The target is a bacterial XRE family transcriptional regulator: MAVSYNRLFKLMIDRKMRKKDLCELAGVSTSTMSKMGRDEIVSLEVIDRICQKLNCNVEDILEILPDSPDNGTSKNVK

The starting nanobody, numbered sequentially along its chain: EVQLVESGGGLVQPGGSLRLSCAASGFPFSDYYNAWYRQAPGKGRELVAGISVGGSPNYADSVKGRFTISRDNAKNTLYLQMNSLRPEDTAVYYCAAIDVSDDPPSPGNYYWGQGTLVTVSS

Predicted starting complex, target first:
């Protein structure tokens, strides 16, 4: 499974948002933040809250990466 | 004291290569999303490449296939290998770090270096 939240981290840098700001605004726990930093799957509820509070779309905060040329891509957001 | 210190910039001909380094100290480097940004004269800063705690890289479309980000957690150092350089790559390159750890949030977990100049000119 290859998910990347690097788009979210870029967005945070571009908007000058620290971890504290995102956690407070979107109700994201530090444990959930750490999961995203390690490229791990989080719940769609978390993704929905982030998108709503940042006024953005799912593609602005995450990317589903190919595992390899022979494998399909799995999405965790819907 | 937190420090991010970039090095490796210089003058290079088009088609050439440079390797940038960013030495980090004073914070838990391996728990941060790390990125290279650049700023050309008269323009805003733009992302060049980033790398997650999990090791997943991302790149600006303009540098994909030419630049490679990497990180050495034992040395607290972020790298950017720049190949096939073009005149439009001329900019001051900045190292950036943002806290994405499970540590409690704090106001000061957002850091930039001072930058290193890269000039691509024949």
């Amino acid at each position: 499974m290859a998910v990347s939240y690097n788009r979210l981290f870029k967005l945070m840098i571009d908007r000058k948002m620290r971890k504290k700001d995102l956690c407070e605004l979107a109700g994201v726990s530090t444990s959930t933040m750490s999961k995203m930093g390690r490229d791990e799957i989080v719940s769609l509820e978390v993704i929905d809250r982030i998108c709503q509070k940042l006024n953005c779309n799912v593609e602005d905060i995450l990317e589903i990466l190919p595992d390899s040329p022979d494998n399909g891509t799995s999405k965790n957001v819907k | 004291e937190v420090q991010l210190v970039e090095s490796g910039g210089g003058l290079v001909q088009p088609g050439g290569s440079l390797r940038l380094s960013c030495a980090a100290s004073g914070f838990p480097f391996s728990d941060y999303y790390n990125a290279w940004y650049r700023q050309a004269p008269g323009k805003g800063r733009e992302l060049v490449a980033g790398i997650s705690v999990g090791g997943s890289p991302n790149y600006a479309d303009s540098v994909k296939g030419r630049f490679t980000i990497s990180r050495d957690n034992a040395k607290n150092t972020l790298y950017l290998q720049m190949n096939s350089l073009r005149p439009e790559d001329t900019a001051v390159y900045y190292c950036a770090a943002i806290d994405v750890s499970d540590d409690p949030p704090s106001p000061g977990n957002y850091y930039w270096g001072q930058g290193t100049l890269v000039t691509v000119s024949s």

Nothing here was measured; every structure and every outcome is a computed prediction.

## Candidate 1: Asp102Thr

We begin in the binder's CDR3 with Asp102Thr, replacing an aspartate that made a backbone hydrogen bond to target Thr30. Engineered into the starting nanobody, our first working design, it was predicted to loosen binding greatly. No reliable placement on the target emerged. Perhaps the loop needed the negative charge, or tolerated branching near its backbone poorly.

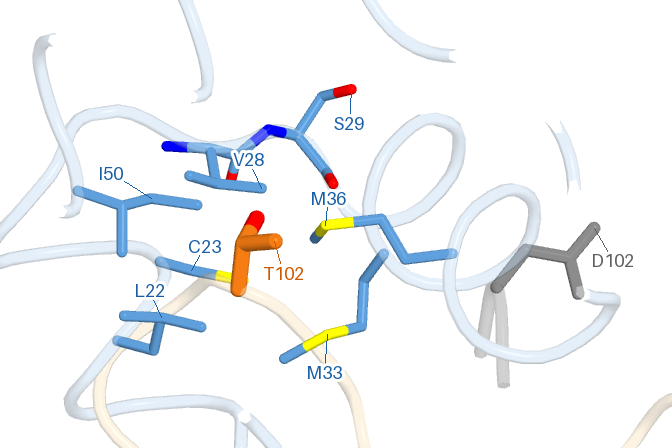
Asp102Thr laid onto the earlier pose, with the old side chain gray, the new one orange, and target residues including Val28, Ser29 and Met33 blue. Throughout, dashed lines are the polar contacts of just the one model drawn; the description keeps to bonds found in a majority of the models.

## Candidate 2: Asn109Gly

Asn109Gly removed a CDR3 side chain that had no lasting contact with the target. It appeared to improve predicted binding, and this became the working design. Glycine made no lasting contact either, so contacts don't explain the gain. It may have let the loop bend in a way other residues find costly.

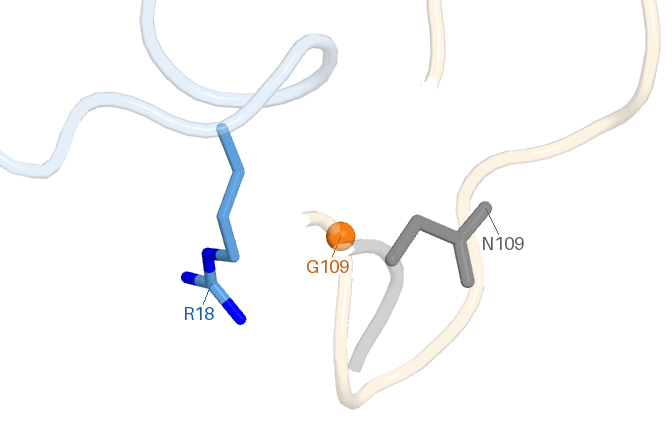
Asn109Gly, shown with target Arg18.

## Candidate 3: Ser101Phe

Ser101Phe replaced a CDR3 serine that held target Lys19 through both backbone and side-chain hydrogen bonds. Relative to the working design, it seemed to strongly disfavor complex formation in the model. The binder's position became uncertain. Phenylalanine has no hydroxyl to offer the lysine, and its ring probably crowded the site.

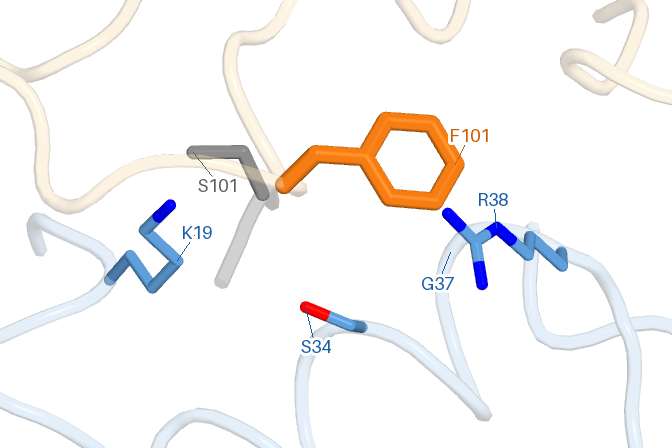
Ser101Phe among target Lys19, Ser34, Gly37 and Arg38.

## Candidate 4: Ile98Tyr and Asp102Asn

Next came a CDR3 pair, Ile98Tyr and Asp102Asn. The isoleucine rested against target Met12 and Ile13, while the aspartate bonded to target Thr30 and packed against it and Ser34. Per the model, the pair probably impaired recognition severely, leaving no trustworthy arrangement to inspect. Added bulk or lost charge could be responsible; we can't separate them.

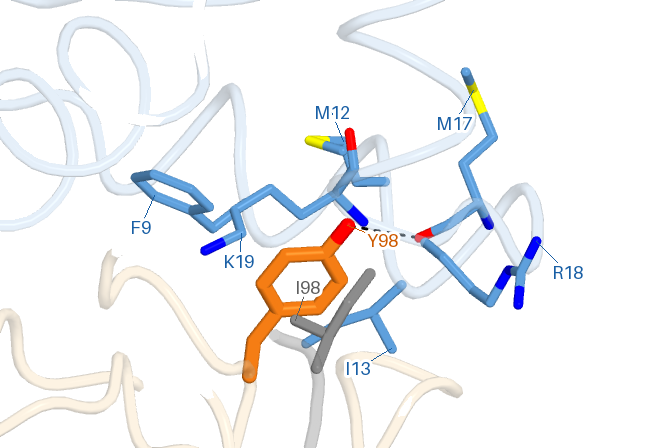
Ile98Tyr with target residues including Phe9, Met12 and Ile13.

## Candidate 5: Asp102Gln

Asp102Gln changed only that aspartate beside target Thr30 and Ser34. Of the two, the working design and this variant, the better predicted binder was the working design. Glutamine kept the backbone bond to Thr30 but packed against target Ser31 instead, and binder Tyr110 gained contact with target Met17. Keeping that bond was apparently not enough, which suggests that aspartate's charge or short reach mattered.

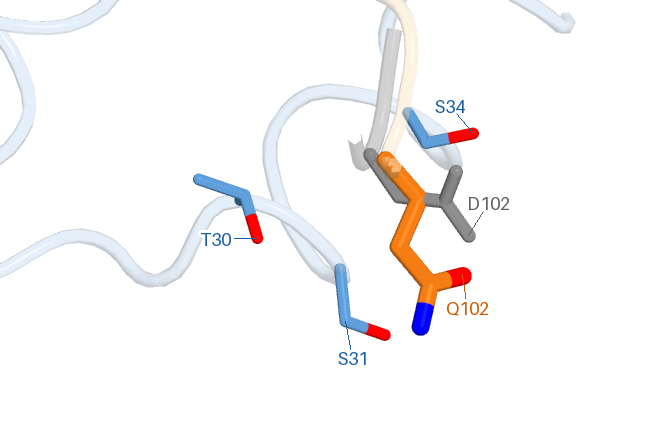
Asp102Gln beside target Thr30, Ser31 and Ser34.

## Candidate 6: Ser52Asp and Asp103Lys

Ser52Asp replaced a CDR2 serine hydrogen-bonded to target Asp39, and Asp103Lys a CDR3 aspartate with a backbone bond to target Lys19. Built into the working design, they were predicted to loosen binding sharply. The model found no convincing complex. Each put a charge near a like charge on the target, so repulsion at either site is plausible.

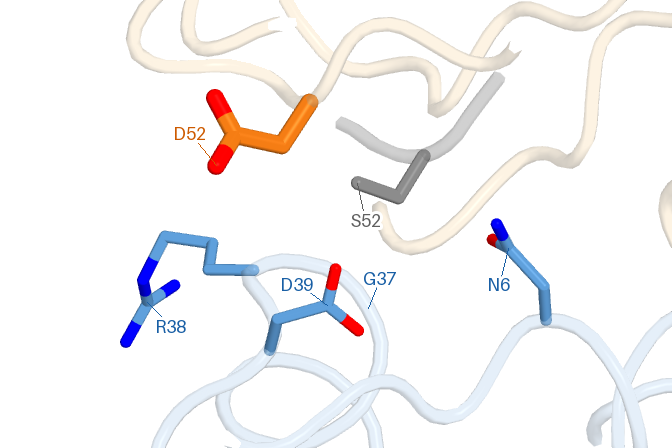
Ser52Asp with target Asn6, Gly37, Arg38 and Asp39.

## Candidate 7: Tyr110Lys

Now consider Tyr110Lys, late in CDR3, where the tyrosine lay against target Lys16 and Arg18. It appeared to impair predicted binding badly, and the binder had no dependable placement. Those target residues offer long hydrocarbon stems to pack against, but their tips are positive and would probably repel another lysine.

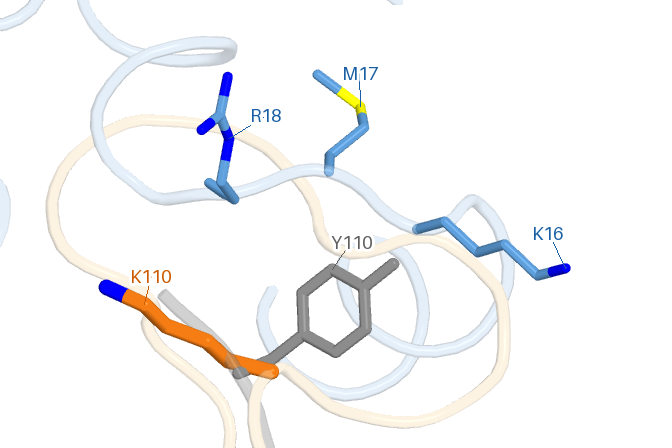
Tyr110Lys laid onto the earlier pose, with target Lys16, Met17 and Arg18.

## Candidate 8: Tyr110Trp

Tyr110Trp enlarged the same ring beside target Lys16 and Arg18. Relative to the working design, it seemed to disfavor the modelled complex. Tryptophan kept both contacts. Elsewhere, binder Asp102 traded its packing against target Thr30 and Ser34 for hydrogen bonds to Thr30 and the backbone of Ser31. The larger ring may have nudged the loop without finding any new partner itself.

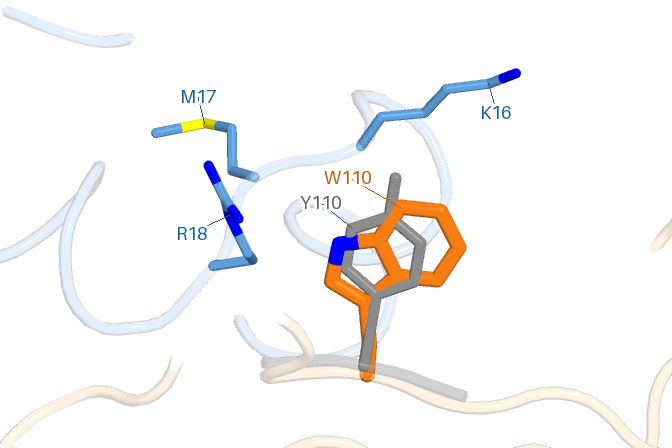
Tyr110Trp beside target Lys16, Met17 and Arg18.

## Candidate 9: Asp103Leu and Gly108Gln

Asp103Leu and Gly108Gln came together in CDR3. The aspartate had a backbone bond to target Lys19, and the glycine only grazed target Arg18. Per the model, recognition probably suffered greatly, with no clear binding arrangement. Losing an acid near the lysine could have hurt, as could losing a flexible glycine.

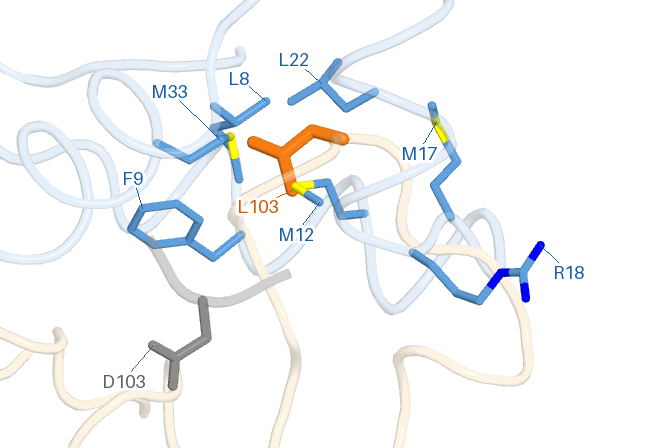
Asp103Leu laid onto the earlier pose, with target residues including Met12, Met17 and Arg18.

## Candidate 10: Gly109Leu

Gly109Leu put a side chain back on a CDR3 position that had no regular target partner. Between this variant and the working design, the prediction favored the working design by far. Leucine just brushed target Arg18, and binder Asp102 lost its packing against target Thr30. With glycine ahead of both asparagine and leucine, this position probably served loop shape.

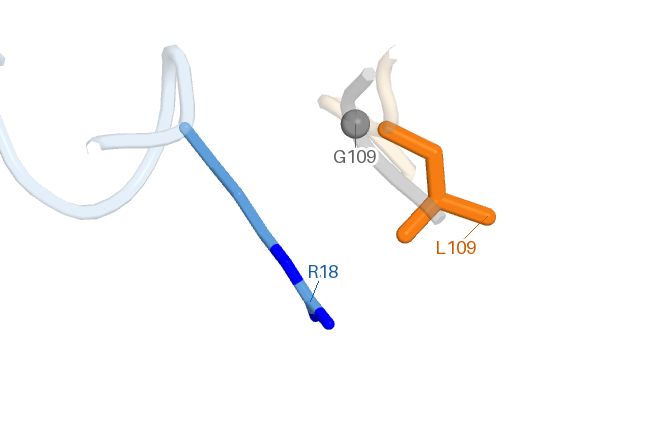
Gly109Leu, shown with target Arg18.

## Candidate 11: Asp102Ile

Asp102Ile brought a hydrophobic side chain to the CDR3 position touching target Thr30 and Ser34. Introduced into the working design, it was predicted to weaken binding greatly. No credible docking remained. Like threonine, isoleucine is uncharged and branches next to the backbone, which may explain why both cost more than glutamine did.

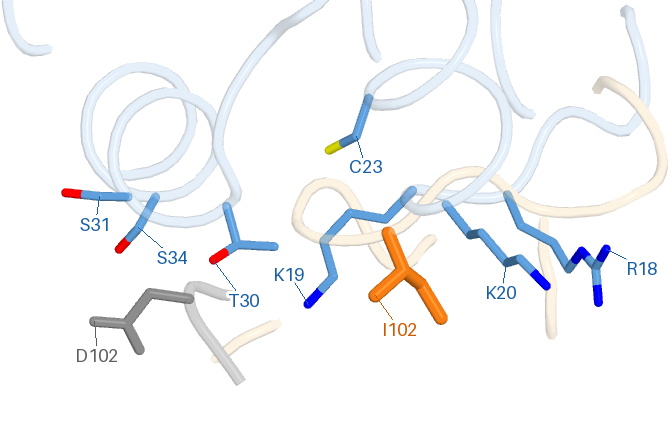
Asp102Ile laid onto the earlier pose, with target residues including Lys19, Thr30 and Ser34.

## Candidate 12: Asp99Tyr and Asp102Gln

Asp99Tyr and Asp102Gln replaced two CDR3 acids, the first salt-bridged to target Lys19 and the second touching target Thr30 and Ser34. Together they appeared to impair predicted binding severely, and the complex was left unresolved. Asp102Gln alone had been milder, so losing the salt bridge or accommodating tyrosine probably added to the damage.

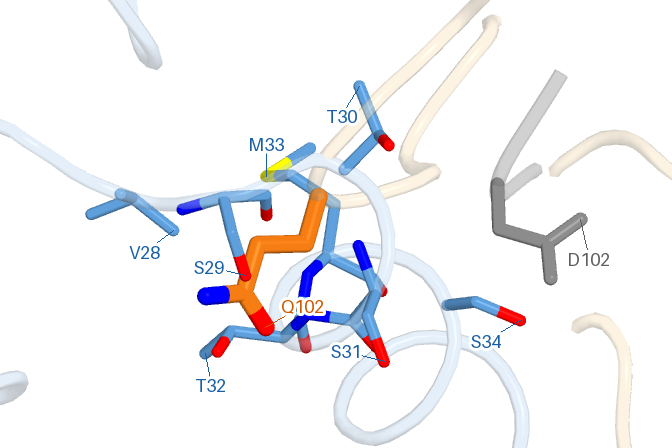
Asp102Gln laid onto the earlier pose, with target Val28 through Ser34.

## Candidate 13: Asp103Tyr

Asp103Tyr changed, on its own, the CDR3 aspartate with a backbone bond to target Lys19. Relative to the working design, it seemed to make complex formation far less favorable in the model. No placement could be trusted. Even when a bond runs through the backbone, the side chain can matter: this one may have shaped the turn or complemented nearby positive charge.

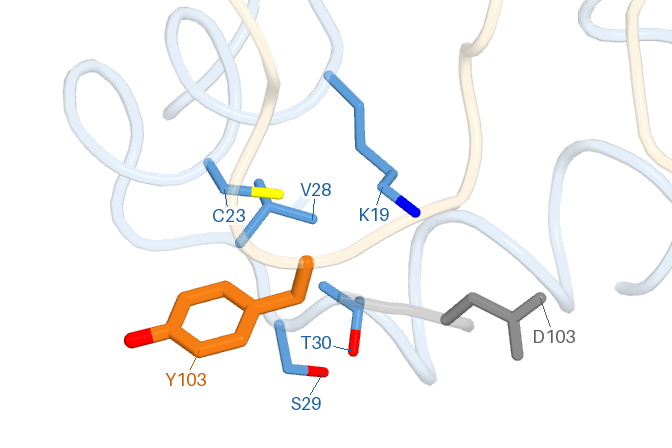
Asp103Tyr laid onto the earlier pose, with target residues including Lys19, Cys23 and Thr30.

## Candidate 14: Ser101Lys and Pro105Ala

Staying in CDR3, Ser101Lys replaced the serine bonded to target Lys19, and Pro105Ala a proline resting against target Lys20. Per the model, they probably impaired recognition greatly. The new lysine kept only the backbone bond, alanine made no persistent contact, and the binder shifted.

Binder Tyr33, Tyr37 and Ile98 picked up contacts with target Asn6, Lys10 and Phe9, respectively. But Tyr33 left target Ile13, and binder Tyr37 and Gly54 lost their bonds to target Asp14 and Gly37. Charge repulsion or a slacker loop may have unsettled the whole interface.

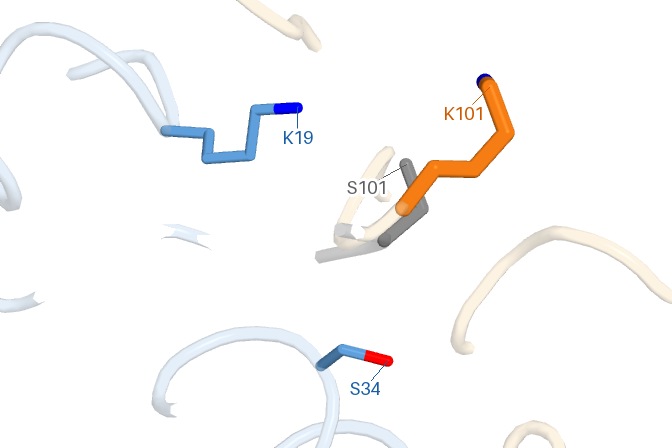
Ser101Lys with target Lys19 and Ser34.

## Candidate 15: Pro57Thr and Ile98Leu

Pro57Thr changed a CDR2 proline that skimmed target Asn6, and Ile98Leu the CDR3 isoleucine against target Met12 and Ile13. Of the two designs, the better predicted binder was the variant, so both replacements were carried forward.

Leucine kept those contacts and also reached target Phe9. Threonine still only skimmed Asn6, but its neighbor, binder Ser56, gained hydrogen bonds to target Ser4 and Asn6 and a backbone bond to Asp39. Better hydrophobic fit, a freer CDR2, or both could account for the gain.

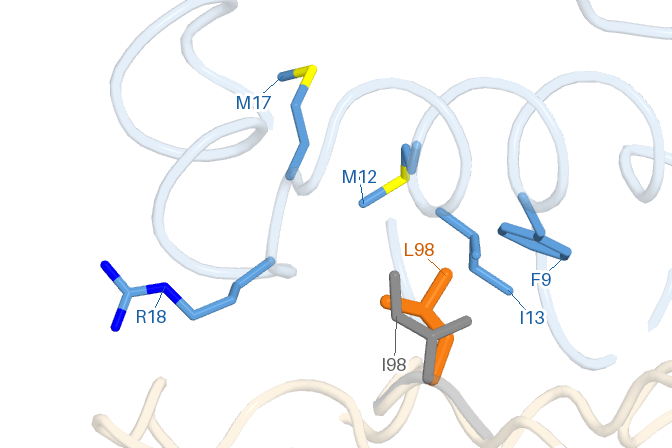
Ile98Leu with target residues including Phe9, Met12 and Ile13.

## Candidate 16: Tyr110Leu

Tyr110Leu replaced the CDR3 ring that now lay against target Lys16, Met17 and Arg18. Engineered into the working design, it was predicted to tighten binding, and it was kept. Leucine packed against target Ile13 and Arg18, while binder Pro105 lost contact with target Lys19. A compact, uncharged side chain probably fitted beside Ile13 better than either aromatic ring, without lysine's repulsion.

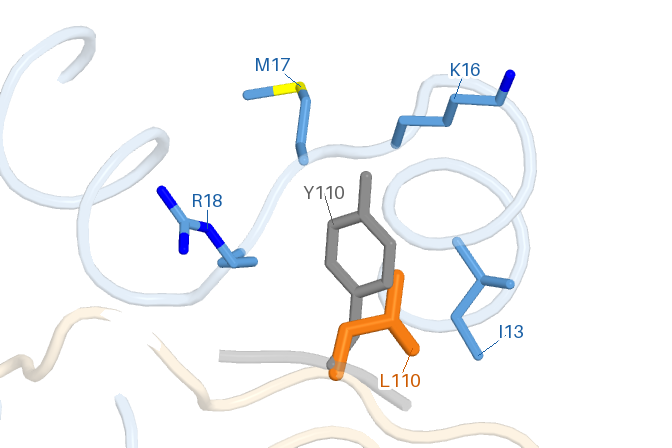
Tyr110Leu among target Ile13, Lys16, Met17 and Arg18.

## Candidate 17: Asn58Tyr

Back in CDR2, Asn58Tyr replaced an asparagine that both touched and hydrogen-bonded to target Asn6. It appeared to have essentially no effect on predicted binding, and was not adopted. Tyrosine lost the bond but packed against target Asn6 and Arg7, while binder Tyr33 gained a bond to Asn6. The gains and the loss may have cancelled.

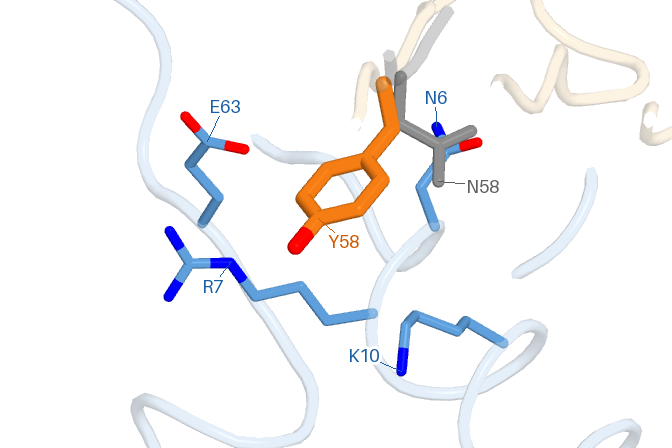
Asn58Tyr with target Asn6, Arg7, Lys10 and Glu63.

## Candidate 18: Gly54Tyr and Thr57Leu

Gly54Tyr and Thr57Leu both fell in CDR2. The glycine bonded backbone to backbone with target Gly37, and the threonine lightly touched target Asn6. Relative to the working design, the pair seemed to strongly disfavor the predicted complex.

Tyrosine lay against target Arg38 but lost the Gly37 bond, while leucine still hardly met Asn6. Backbone bonds from binder Gly55 and Ser56 to target Asp39 also disappeared, along with that from binder Val100 to target Ser34. Replacing glycine may have distorted the turn, though its effect wasn't isolated.

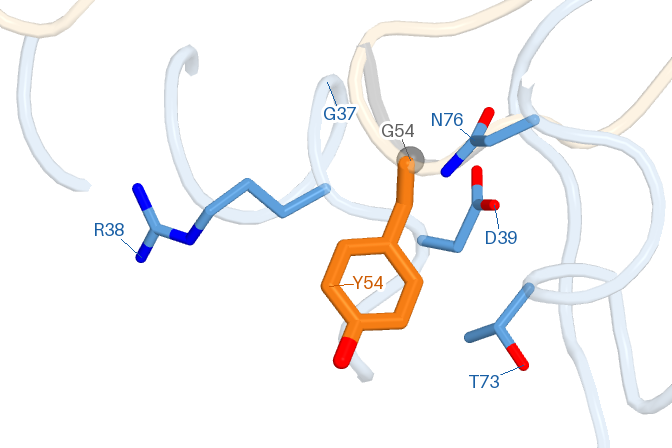
Gly54Tyr with target residues including Gly37, Arg38 and Asp39.

## Candidate 19: Ser56Gln

Ser56Gln lengthened a CDR2 side chain hydrogen-bonded to target Ser4, Asn6 and Asp39. Of the working design and the variant, neither was clearly the better predicted binder, so serine stayed. Glutamine kept the backbone bonds to Asn6 and Asp39 and packed against Ser4 and Asp39, perhaps making up for the lost side-chain bonds.

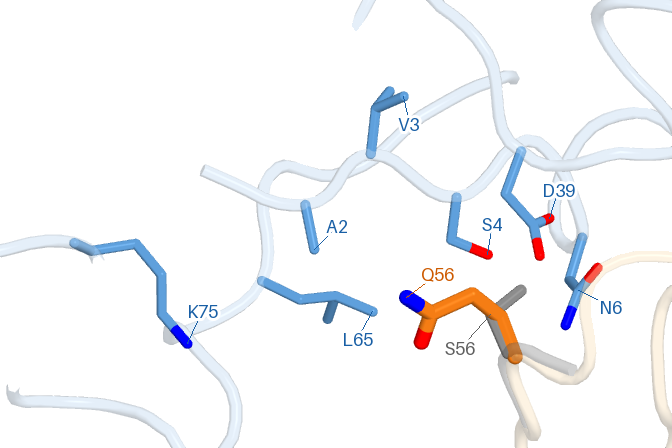
Ser56Gln with target residues including Ser4, Asn6 and Asp39.

## The design and its interface

The best design overall was candidate 16, carrying Pro57Thr, Ile98Leu, Asn109Gly and Tyr110Leu. It was predicted to bind far better than the start, with a confidently modelled interface.

Its sequence: EVQLVESGGGLVQPGGSLRLSCAASGFPFSDYYNAWYRQAPGKGRELVAGISVGGSTNYADSVKGRFTISRDNAKNTLYLQMNSLRPEDTAVYYCAALDVSDDPPSPGGLYWGQGTLVTVSS

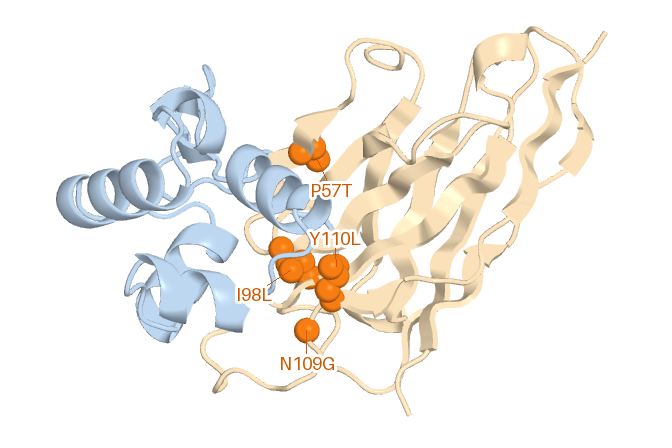
The whole final complex, with the target pale blue, the binder pale orange, and side chains that differ from the start as orange spheres.

So what does this target want? Around its Phe9, Met12 and Ile13, the predictions favor hydrophobic cover, supplied by binder Tyr33, Tyr37, Leu98, Val100, Leu110 and Trp112. Leucine was the best residue tried at 110, whereas leucine at 98 was favored only as part of a pair with Thr57.

Around target Lys19 and Thr30, they favor short polar and acidic side chains: binder Asp99 for the salt bridge, Ser101 for its hydroxyl, and aspartates at 102 and 103. Glycine is preferred at 109, probably for loop shape.

Along target Gly37 and Asp39, they favor keeping binder Ser52, Gly54 and the CDR2 backbone bonds, with room for glutamine at 56 or tyrosine at 58. They argue against lysine facing the target's basic stretch from Lys16 to Lys20, bulky residues at binder positions 101 to 103, and large side chains in place of the loop glycines, although several of those warnings rest on paired replacements.